# Shaping an antibody Fv against a CoA-binding domain

A surface that mixes exposed hydrocarbon with charged groups makes two demands on a binder: cover the nonpolar patches, and leave no charge buried without a partner. The target here, a CoA-binding domain-containing protein, offers such a surface, with valines, prolines and aromatic rings lying among lysines and glutamates.

Target sequence: MNFKLFLDKKNVIAVVGASDNREKYGNIIYRDLRSSNYKVFPVNPKVEIVEGDKCYYTLSEIPIKVSVVNTVVPPFVTEQIVKECKELGIDKVWMQPGSESEKAIAFCKENGIDVIYENCIMTQRRLLEAEQETKTC

Starting Fv: VH: EVKLEESGGGLVQPGRSMKLSCVASGFTFSNNYMNWVRQSPEKGLEWIAQIEQYGENTETYYSDSVKGRFTISRDDSKSSVYLQMKNLRSEDMGIYYCTWGDDTLENWGQGTSVTVSS VL: DVVMTQTPLSLPVSLGDQASISCRSSQSVRKRYGDLPLHWYLQKPGQSPKLLIHRASNRASGVPDRFSGSGSGTDFTLKISRVEAEDLGVYFCSQDSGPTITFGGGTKLELK

Computed backbone of the complex, before any changes:
């Protein structure tokens, strides 16, 4: 899995399943990415505001091109999201633990969408940044 | 085959409480949506509450008519969903269905009847 | 809340007739994750509702091909090409555009 490709600061990330409840992973992930200087948008059809920011109903309503979608939703919802990613030309999907679907993973691979699963985006971000800090030339 | 069996309905006085249960079988109970929907002659079909689960994450949603009075919950070890109803009113009368599905409201139980009468 | 209005309230038919049931929403039903969250159910006498059509046009498992769904925006239609006796009952549409799910008032399909 190519974590560096997904965690490049040039990516625009949508957190689908972002929550207004600060105890839920959808909120924690959104805050983590925002405080780490990513351009990140919250998406949840049941929430209007996340951490003071506009929460979008769906990916297509985000006003700029999204390059990475991070899913924090039930697996069946992930299956719908990856179809929308294909329609919008989004080529990177990161499924959080518990959000994975074998059908969704297969769909991504069949349609040239890079996919990460079984890994937490916050954990991998911290590991990558720690690795970069310890490198010497 | 998917089976959903509701229980716990009956006669209750206004202002009292009642807890409905739904036992599910025939599918993997985790990582899904569970709902309660009620039906009355006056209001027809009315969605009441949803519990959404994936991995360790749980979210609950309520219609405005029951928010603050009803609580939806689940117990995965018993393959069960519950609806705790507090401060019952006459407008809460009806048949209560539990639903399950990957797509919303795919499978319905047979329903349990709730009568609110003084 | 999105109000779902069904017409007609009652639809008398003879067996073999075509039937058409309309569902109109008070607001445009927005695509969610690429699909229209509009669904159709049949409730036969003495039974709970059963899913017929999901996401506007997709037949649920075991639903005969004489049932079809169509529409977008605010106007949706369920058609039955040749009504059979087992099709009699009350048809409901619903939408799930979050944060809520709402149902139409129902259309009773009954014999003349």
């Amino acid at each position: 899995m190519n974590f560096k490709l997904f965690l490049d600061k040039k990516n625009v990330i949508a957190v689908v399943g972002a929550s207004d409840n600060r105890e839920k992973y959808g909120n924690i992930i959104y805050r983590d990415l925002r405080s780490s200087n990513y351009k990140v948008f919250p998406v949840n059809p049941k929430v209007e505001i996340v951490e003071g920011d506009k929460c979008y109903y769906t990916l297509s309503e985000i006003p700029i091109k999204v390059s990475v979608v991070n899913t924090v939703v039930p697996p069946f919802v992930t299956e719908q999201i990856v179809k929308e990613c294909k329609e919008l030309g989004i080529d990177k999907v990161w499924m959080q633990p518990g959000s994975e679907s074998e059908k969704a993973i297969a769909f991504c691979k069949e349609n040239g969408i890079d996919v990460i699963y079984e890994n937490c985006i916050m954990t991998q971000r911290r590991l990558l940044e720690a690795e970069q800090e310890t490198k010497t030339c | 085959e998917v089976k959903l069996e509701e229980s716990g309905g009956g006669l209750v006085q206004p202002g009292r409480s009642m807890k409905l249960s739904c036992v599910a079988s025939g599918f993997t109970f985790s990582n899904n949506y569970m709902n309660w929907v009620r039906q009355s002659p006056e209001k027809g079909l009315e969605w009441i509450a949803q519990i959404e689960q994936y991995g360790e994450n749980t979210e609950t949603y309520y219609s405005d008519s029951v928010k603050g009075r009803f609580t939806i919950s689940r117990d995965d070890s018993k393959s069960s969903v519950y609806l705790q109803m507090k401060n019952l009113r006459s407008e809460d009368m009806g048949i209560y269905y539990c639903t399950w599905g990957d797509d919303t409201l795919e499978n319905w139980g047979q329903g349990t009847s709730v009568t609110v009468s003084s | 809340d999105v109000v779902m209005t069904q017409t007609p309230l009652s639809l008398p038919v003879s067996l073999g007739d075509q039937a058409s049931i309309s569902c109109r929403s008070s607001q445009s039903v927005r695509k969610r994750y690429g699909d229209l969250p509009l669904h159709w159910y049949l409730q036969k006498p003495g039974q709970s509702p059963k899913l017929l059509i999901h996401r506007a046009s997709n037949r649920a498992s075991g639903v005969p091909d004489r049932f079809s769904g169509s529409g977008s925006g605010t106007d949706f239609t369920l058609k039955i090409s040749r009504v059979e006796a087992e099709d009699l009952g009350v048809y409901f549409c619903s939408q799930d555009s979050g944060p809520t799910i709402t149902f139409g008032g129902g259309t009773k399909l009954e014999l003349k």

All structures are computed, and each change in binding reflects how a structure prediction model rates the interface, with nothing measured. The prefixes H: and L: mark the antibody's heavy and light chains, and unprefixed residues belong to the target. Numbering is sequential along each chain.

In the starting model, CDR-H1 and CDR-H3 rest on the stretch from Pro74 to Val77. CDR-H2 reaches Lys24, Tyr25 and Lys46, while L:Tyr33 of CDR-L1 lies against Val16, Pro45, Val77, Gln80 and Ile81. Each mutant is built from and compared with the reference, the best design so far.

## 1. L:S97R

With L:S97R in CDR-L3, the Fv is predicted to bind more weakly. L:Ser97 makes a backbone hydrogen bond to Tyr57, whereas the mutant has no reliable pose. Arginine keeps the same backbone atoms, so its length or charge is the likely difficulty.

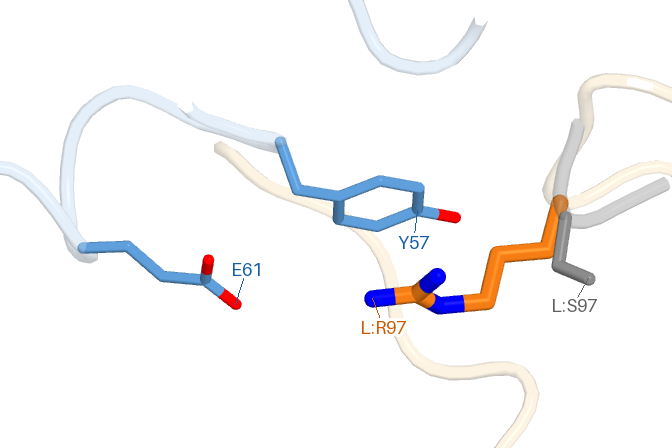
L:S97R is overlaid on the reference pose near Tyr57 and Glu61, with the old side chain gray, the new one orange and target residues blue. Throughout, dashed lines are the polar contacts of just the one model drawn; the text follows the consensus of the predictions, so the two can differ.

## 2. L:S97M

The L:S97M mutant is also predicted to bind more weakly, and again cannot be placed with confidence. Methionine is uncharged, so charge alone cannot explain both results. Long side chains may simply not fit beside Tyr57. The serine stays.

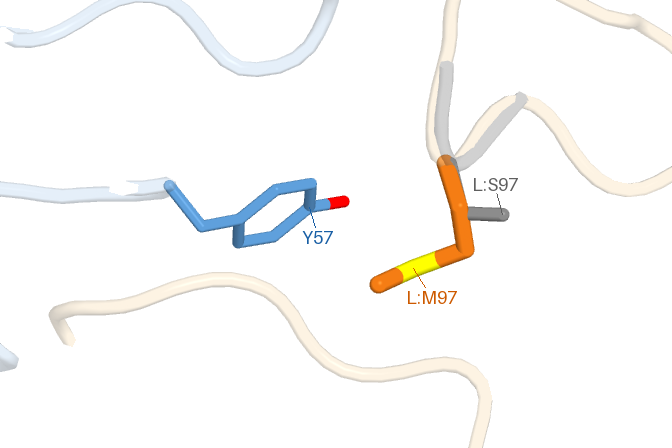
L:S97M is overlaid on the reference pose beside Tyr57.

## 3. H:E59Q

H:E59Q, in CDR-H2, weakens predicted binding. The glutamate only grazes Ser19 and Lys24, yet its nearly isosteric amide leaves the pose uncertain. Attraction to Lys24 may matter even without close contact.

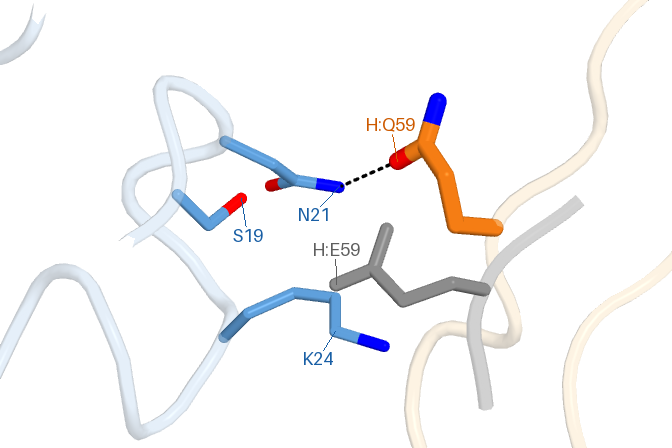
H:E59Q is shown with Ser19, Asn21 and Lys24.

## 4. H:E52S, H:Y54F, H:N57Y and L:G98D

Together, H:E52S, H:Y54F, H:N57Y and L:G98D give an Fv predicted to bind more weakly. They remove the carboxylate that pairs with Lys46 and the hydroxyl of H:Tyr54, a residue that hydrogen-bonds to the Val72 backbone. They also add a ring beside Tyr25 and an acid near Lys46 and Tyr57. No dependable pose emerges, and the loss cannot be assigned to any one mutation.

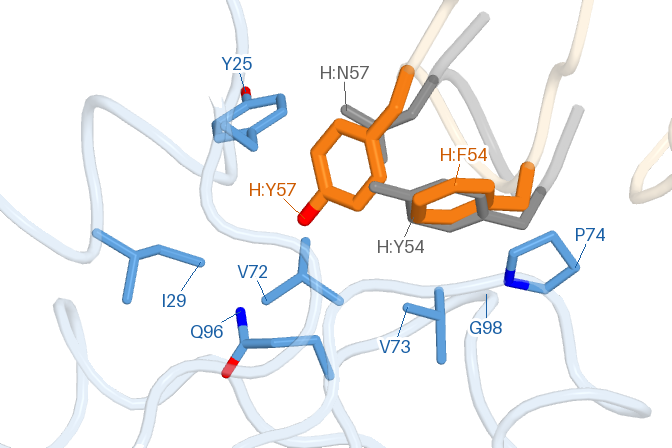
H:Y54F and H:N57Y are shown with Tyr25, Ile29, Val72, Val73, Pro74, Gln96 and Gly98.

## 5. H:N57D

The CDR-H2 mutant H:N57D is predicted to bind much more tightly. The asparagine rests against Tyr25, whereas the aspartate lies along Lys24 and hydrogen-bonds to the Tyr25 backbone. A carboxylate is a strong acceptor for a backbone NH, and the neighboring lysine probably favors its charge.

Other contacts shift too. H:Tyr54 trades its hydrogen bond with the Val72 backbone for one with the Pro97 backbone, leaving Pro74 and meeting Ser99. L:Tyr33 gains a backbone hydrogen bond to Thr58. This mutant becomes the reference.

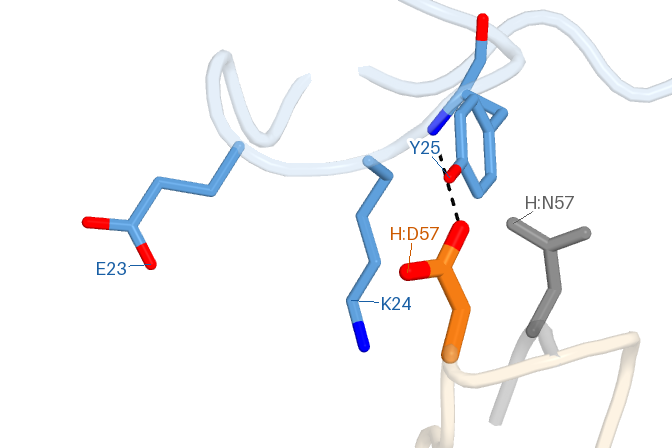
H:N57D is shown with Glu23, Lys24 and Tyr25.

## 6. H:Y33F, H:T58I, L:V29L and L:R32Y

Combining H:Y33F, H:T58I, L:V29L and L:R32Y makes predicted binding much weaker. H:Phe33 in CDR-H1 keeps Pro74 and Val77 but loses Phe76. H:Ile58 preserves the backbone hydrogen bond to Lys24, and L:29 has no lasting target contact in either form.

In CDR-L1, L:Tyr32 retains Pro45 but gives up the arginine's contact with Tyr57, and neighboring L:Tyr33 loses Gln80 and its bond to Thr58. A loosened loop is a plausible cause, though no mutation is isolated. The reference stands.

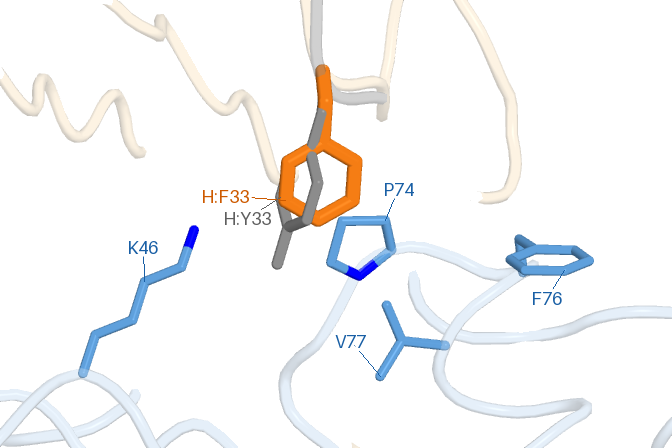
H:Y33F is shown with Lys46, Pro74, Phe76 and Val77.

## 7. H:E52W

After H:E52W, the Fv is predicted to bind far more weakly. In this reference the glutamate only brushes Lys46 and Pro74. Tryptophan does lie against Pro74, but H:Gln50 loses its hydrogen bond to Lys46, and L:Tyr33 loses Val16 and its bond to Thr58. The bulky indole seems to disturb the polar setting of Lys46, at a cost that reaches the light chain.

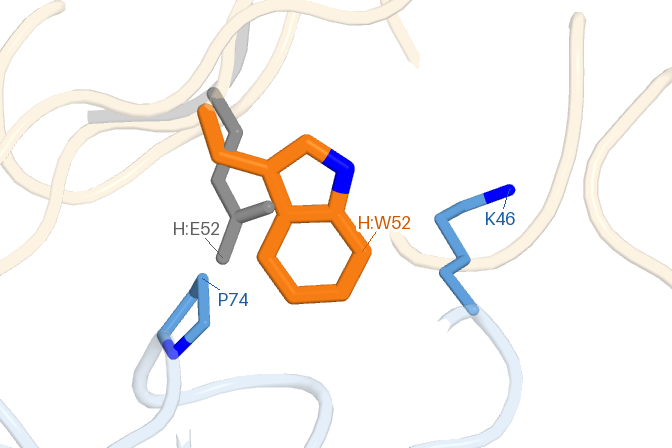
H:E52W is shown with Lys46 and Pro74.

## 8. H:M34I, H:D102G, L:R32Y and L:Y33W

The mutant carrying H:M34I, H:D102G, L:R32Y and L:Y33W is predicted to bind more weakly. H:34 makes no stable target contact before or after. Glycine at H:102 removes a negative charge near Glu79 but gives up most of the contact with Phe76.

L:Tyr32 again lacks the Tyr57 contact. L:Trp33 keeps Val16, Pro45 and Val77 and reaches Asn44 and Val73, but leaves Thr58, Gln80 and Ile81. A new salt bridge from L:Lys31 to Glu87 and a hydrogen bond from L:Arg55 to Gln80 apparently do not compensate.

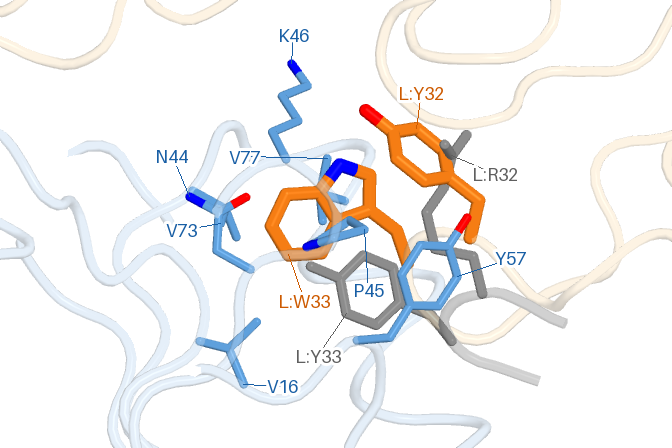
L:Y33W and L:R32Y are shown with Val16, Asn44, Pro45, Lys46, Tyr57, Val73 and Val77.

## 9. H:D103E

H:D103E, in CDR-H3, leaves predicted binding essentially unchanged. The aspartate hydrogen-bonds to Gln80, while the longer glutamate only skims Gln80 and Phe76. That bond evidently contributes little, and the reference keeps its aspartate.

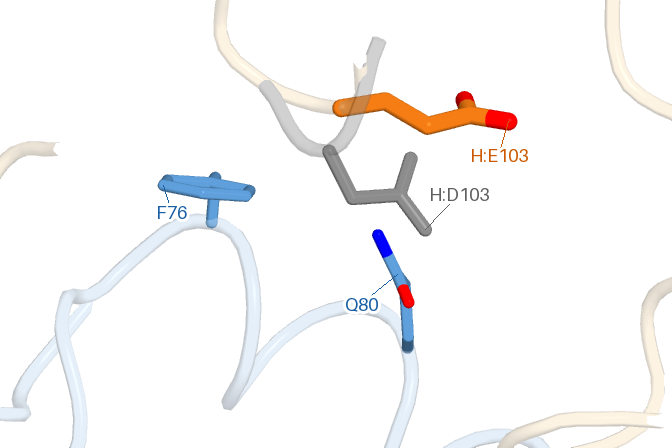
H:D103E is shown with Phe76 and Gln80.

## 10. L:S97R in the H:N57D background

Made in the current reference, L:S97R is predicted to bind much more weakly. The serine now hardly meets Tyr57, yet arginine still leaves no trustworthy pose. This suggests that serine's value lies in its small size more than in any bond it makes.

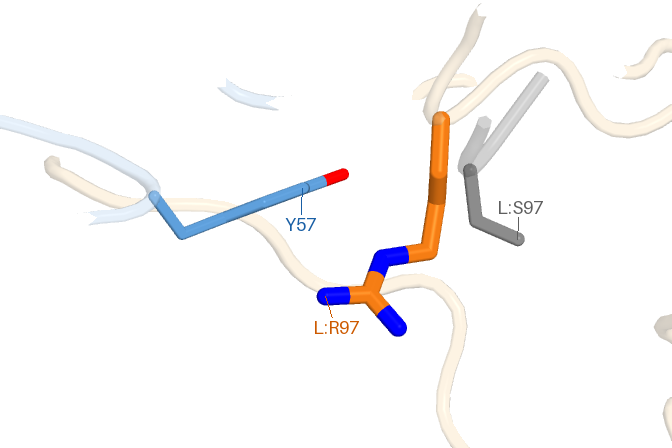
L:S97R is overlaid on the reference pose beside Tyr57.

## 11. H:G55L

With H:G55L in CDR-H2, the Fv is predicted to bind more tightly. The glycine has no persistent target contact, whereas leucine settles against Tyr25. H:Tyr54 and H:Glu56 now meet Tyr25 as well, the glutamate adding a hydrogen bond. Covering an aromatic ring with a branched hydrocarbon is generally favorable, and here it appears to draw in the surrounding loop. This mutant becomes the reference.

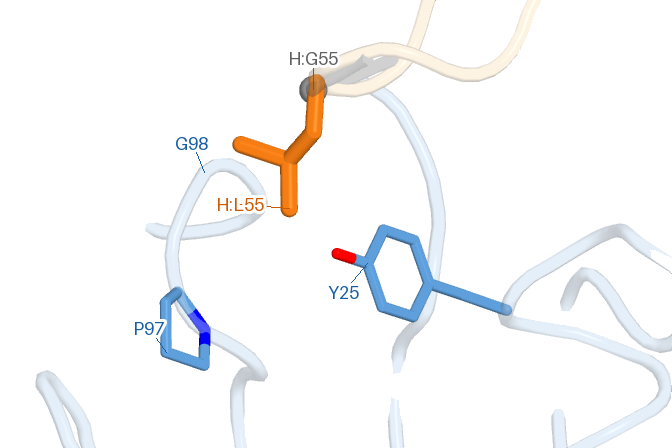
H:G55L is shown with Tyr25, Pro97 and Gly98.

## 12. H:Y54N, H:D102V, L:R32K and L:R55Y

The combination of H:Y54N, H:D102V, L:R32K and L:R55Y is predicted to bind far more weakly, and its pose is unresolved. In the reference, H:Tyr54 touches Tyr25, Val72, Val73, Gly98 and Ser99 and bonds to the Pro97 backbone, a span that asparagine is unlikely to cover.

That makes H:Y54N a natural suspect. However, the mutant also replaces L:Arg32 against Pro45 and Tyr57, L:Arg55 of CDR-L2 against Gln80, and H:Asp102 near Glu79, so the cause stays open.

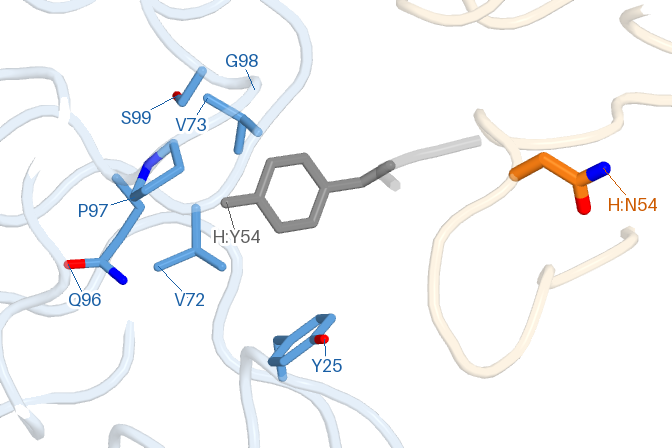
H:Y54N is overlaid on the reference pose with Tyr25, Val72, Val73, Gln96, Pro97, Gly98 and Ser99.

## 13. H:Y33F, H:T58I, H:G101E and L:Y33W

Introducing H:Y33F, H:T58I, H:G101E and L:Y33W yields an Fv predicted to bind more tightly. H:Phe33 holds Pro74, Phe76 and Val77, and H:Ile58 keeps the backbone bond to Lys24. H:Glu101 lies against Phe76, which the glycine scarcely reaches. L:Trp33 retains all the tyrosine's contacts and adds Val43 and Pro45, so the larger ring probably fills this mostly nonpolar pocket better. Elsewhere, H:Glu52 closes on Lys46 and H:Asn31 loses its packing against Gly98.

No single mutation can take the credit, and all four enter the reference. H:Y33F, H:T58I and L:Y33W also occur in mutant 6 or 8, showing that an unfavorable combination can contain acceptable parts. Both of those mutants carry L:R32Y, which casts suspicion on it without isolating it.

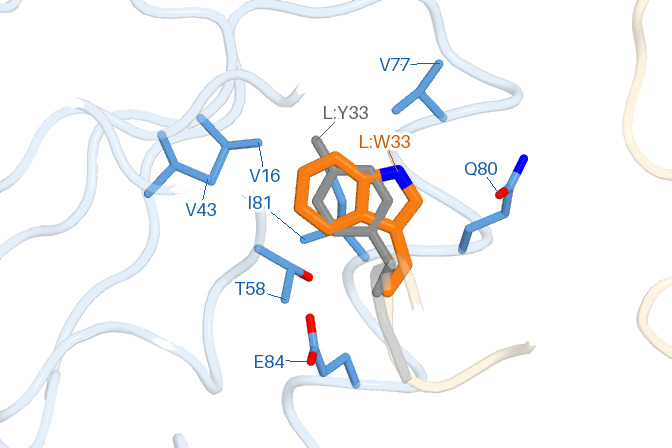
L:Y33W is shown with Val16, Val43, Thr58, Val77, Gln80, Ile81 and Glu84.

## 14. H:D102G

On its own, H:D102G is predicted to bind about as tightly as the reference. Aspartate and glycine each make only glancing contact with Phe76, although the mutant loses a backbone hydrogen bond from L:Gly34 to Glu84. The side chain appears dispensable in this background, but its removal brings no gain and is not carried forward.

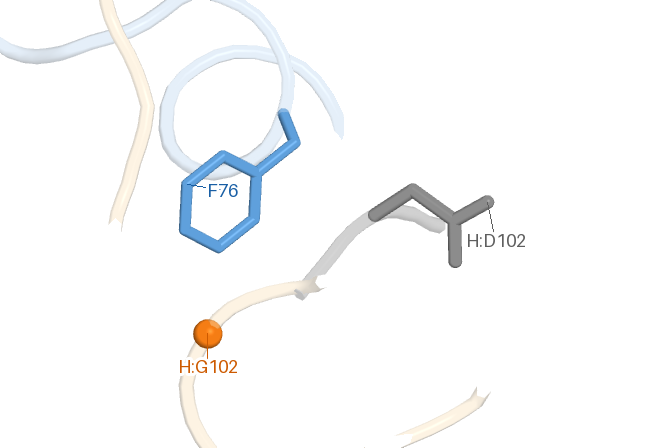
H:D102G is shown beside Phe76, with the reference overlaid on the mutant's pose.

## The resulting design

The best design is mutant 13, which differs from the start by H:Y33F, H:G55L, H:N57D, H:T58I, H:G101E and L:Y33W. It is predicted to bind much more tightly than the starting Fv, with a confidently modelled interface.

Final Fv: VH: EVKLEESGGGLVQPGRSMKLSCVASGFTFSNNFMNWVRQSPEKGLEWIAQIEQYLEDIETYYSDSVKGRFTISRDDSKSSVYLQMKNLRSEDMGIYYCTWEDDTLENWGQGTSVTVSS VL: DVVMTQTPLSLPVSLGDQASISCRSSQSVRKRWGDLPLHWYLQKPGQSPKLLIHRASNRASGVPDRFSGSGSGTDFTLKISRVEAEDLGVYFCSQDSGPTITFGGGTKLELK

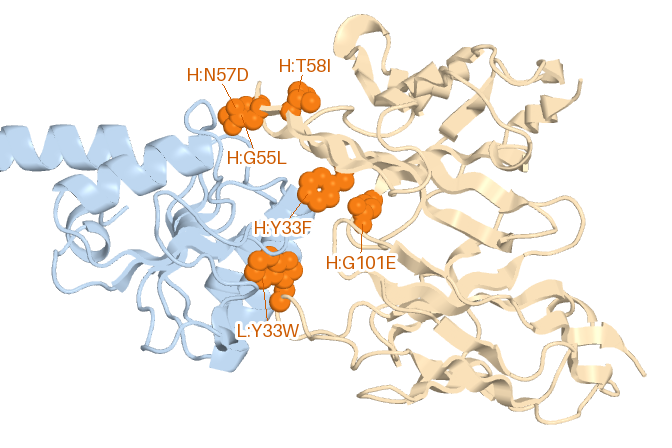
The final complex shows the target in pale blue, the binder in pale orange and the side chains that differ from the start as orange spheres.

## What this target wants from a binder

The clearest gains come from CDR-H2 around Lys24 and Tyr25. The predictions favor aspartate at H:57, leucine at H:55 and retention of H:Glu59, which pairs with Lys24 in the final model. They also favor polar partners for Lys46, supplied by H:Glu52 and H:Gln50.

Aromatic rings cover the less polar patches in the favored model. H:Tyr54 lies between Val72 and Pro97, H:Phe33 on Pro74, Phe76 and Val77, and L:Trp33 in the pocket lined by Val16, Val43, Pro45, Val77 and Ile81. Keeping L:Arg32 against Pro45 and Tyr57 also looks prudent. The evidence for these four choices comes only from combined mutations.

The predictions disfavor long side chains at L:97, tryptophan at H:52 and neutralizing H:59. H:102 and H:103 tolerate the single changes tested, but gain nothing from them.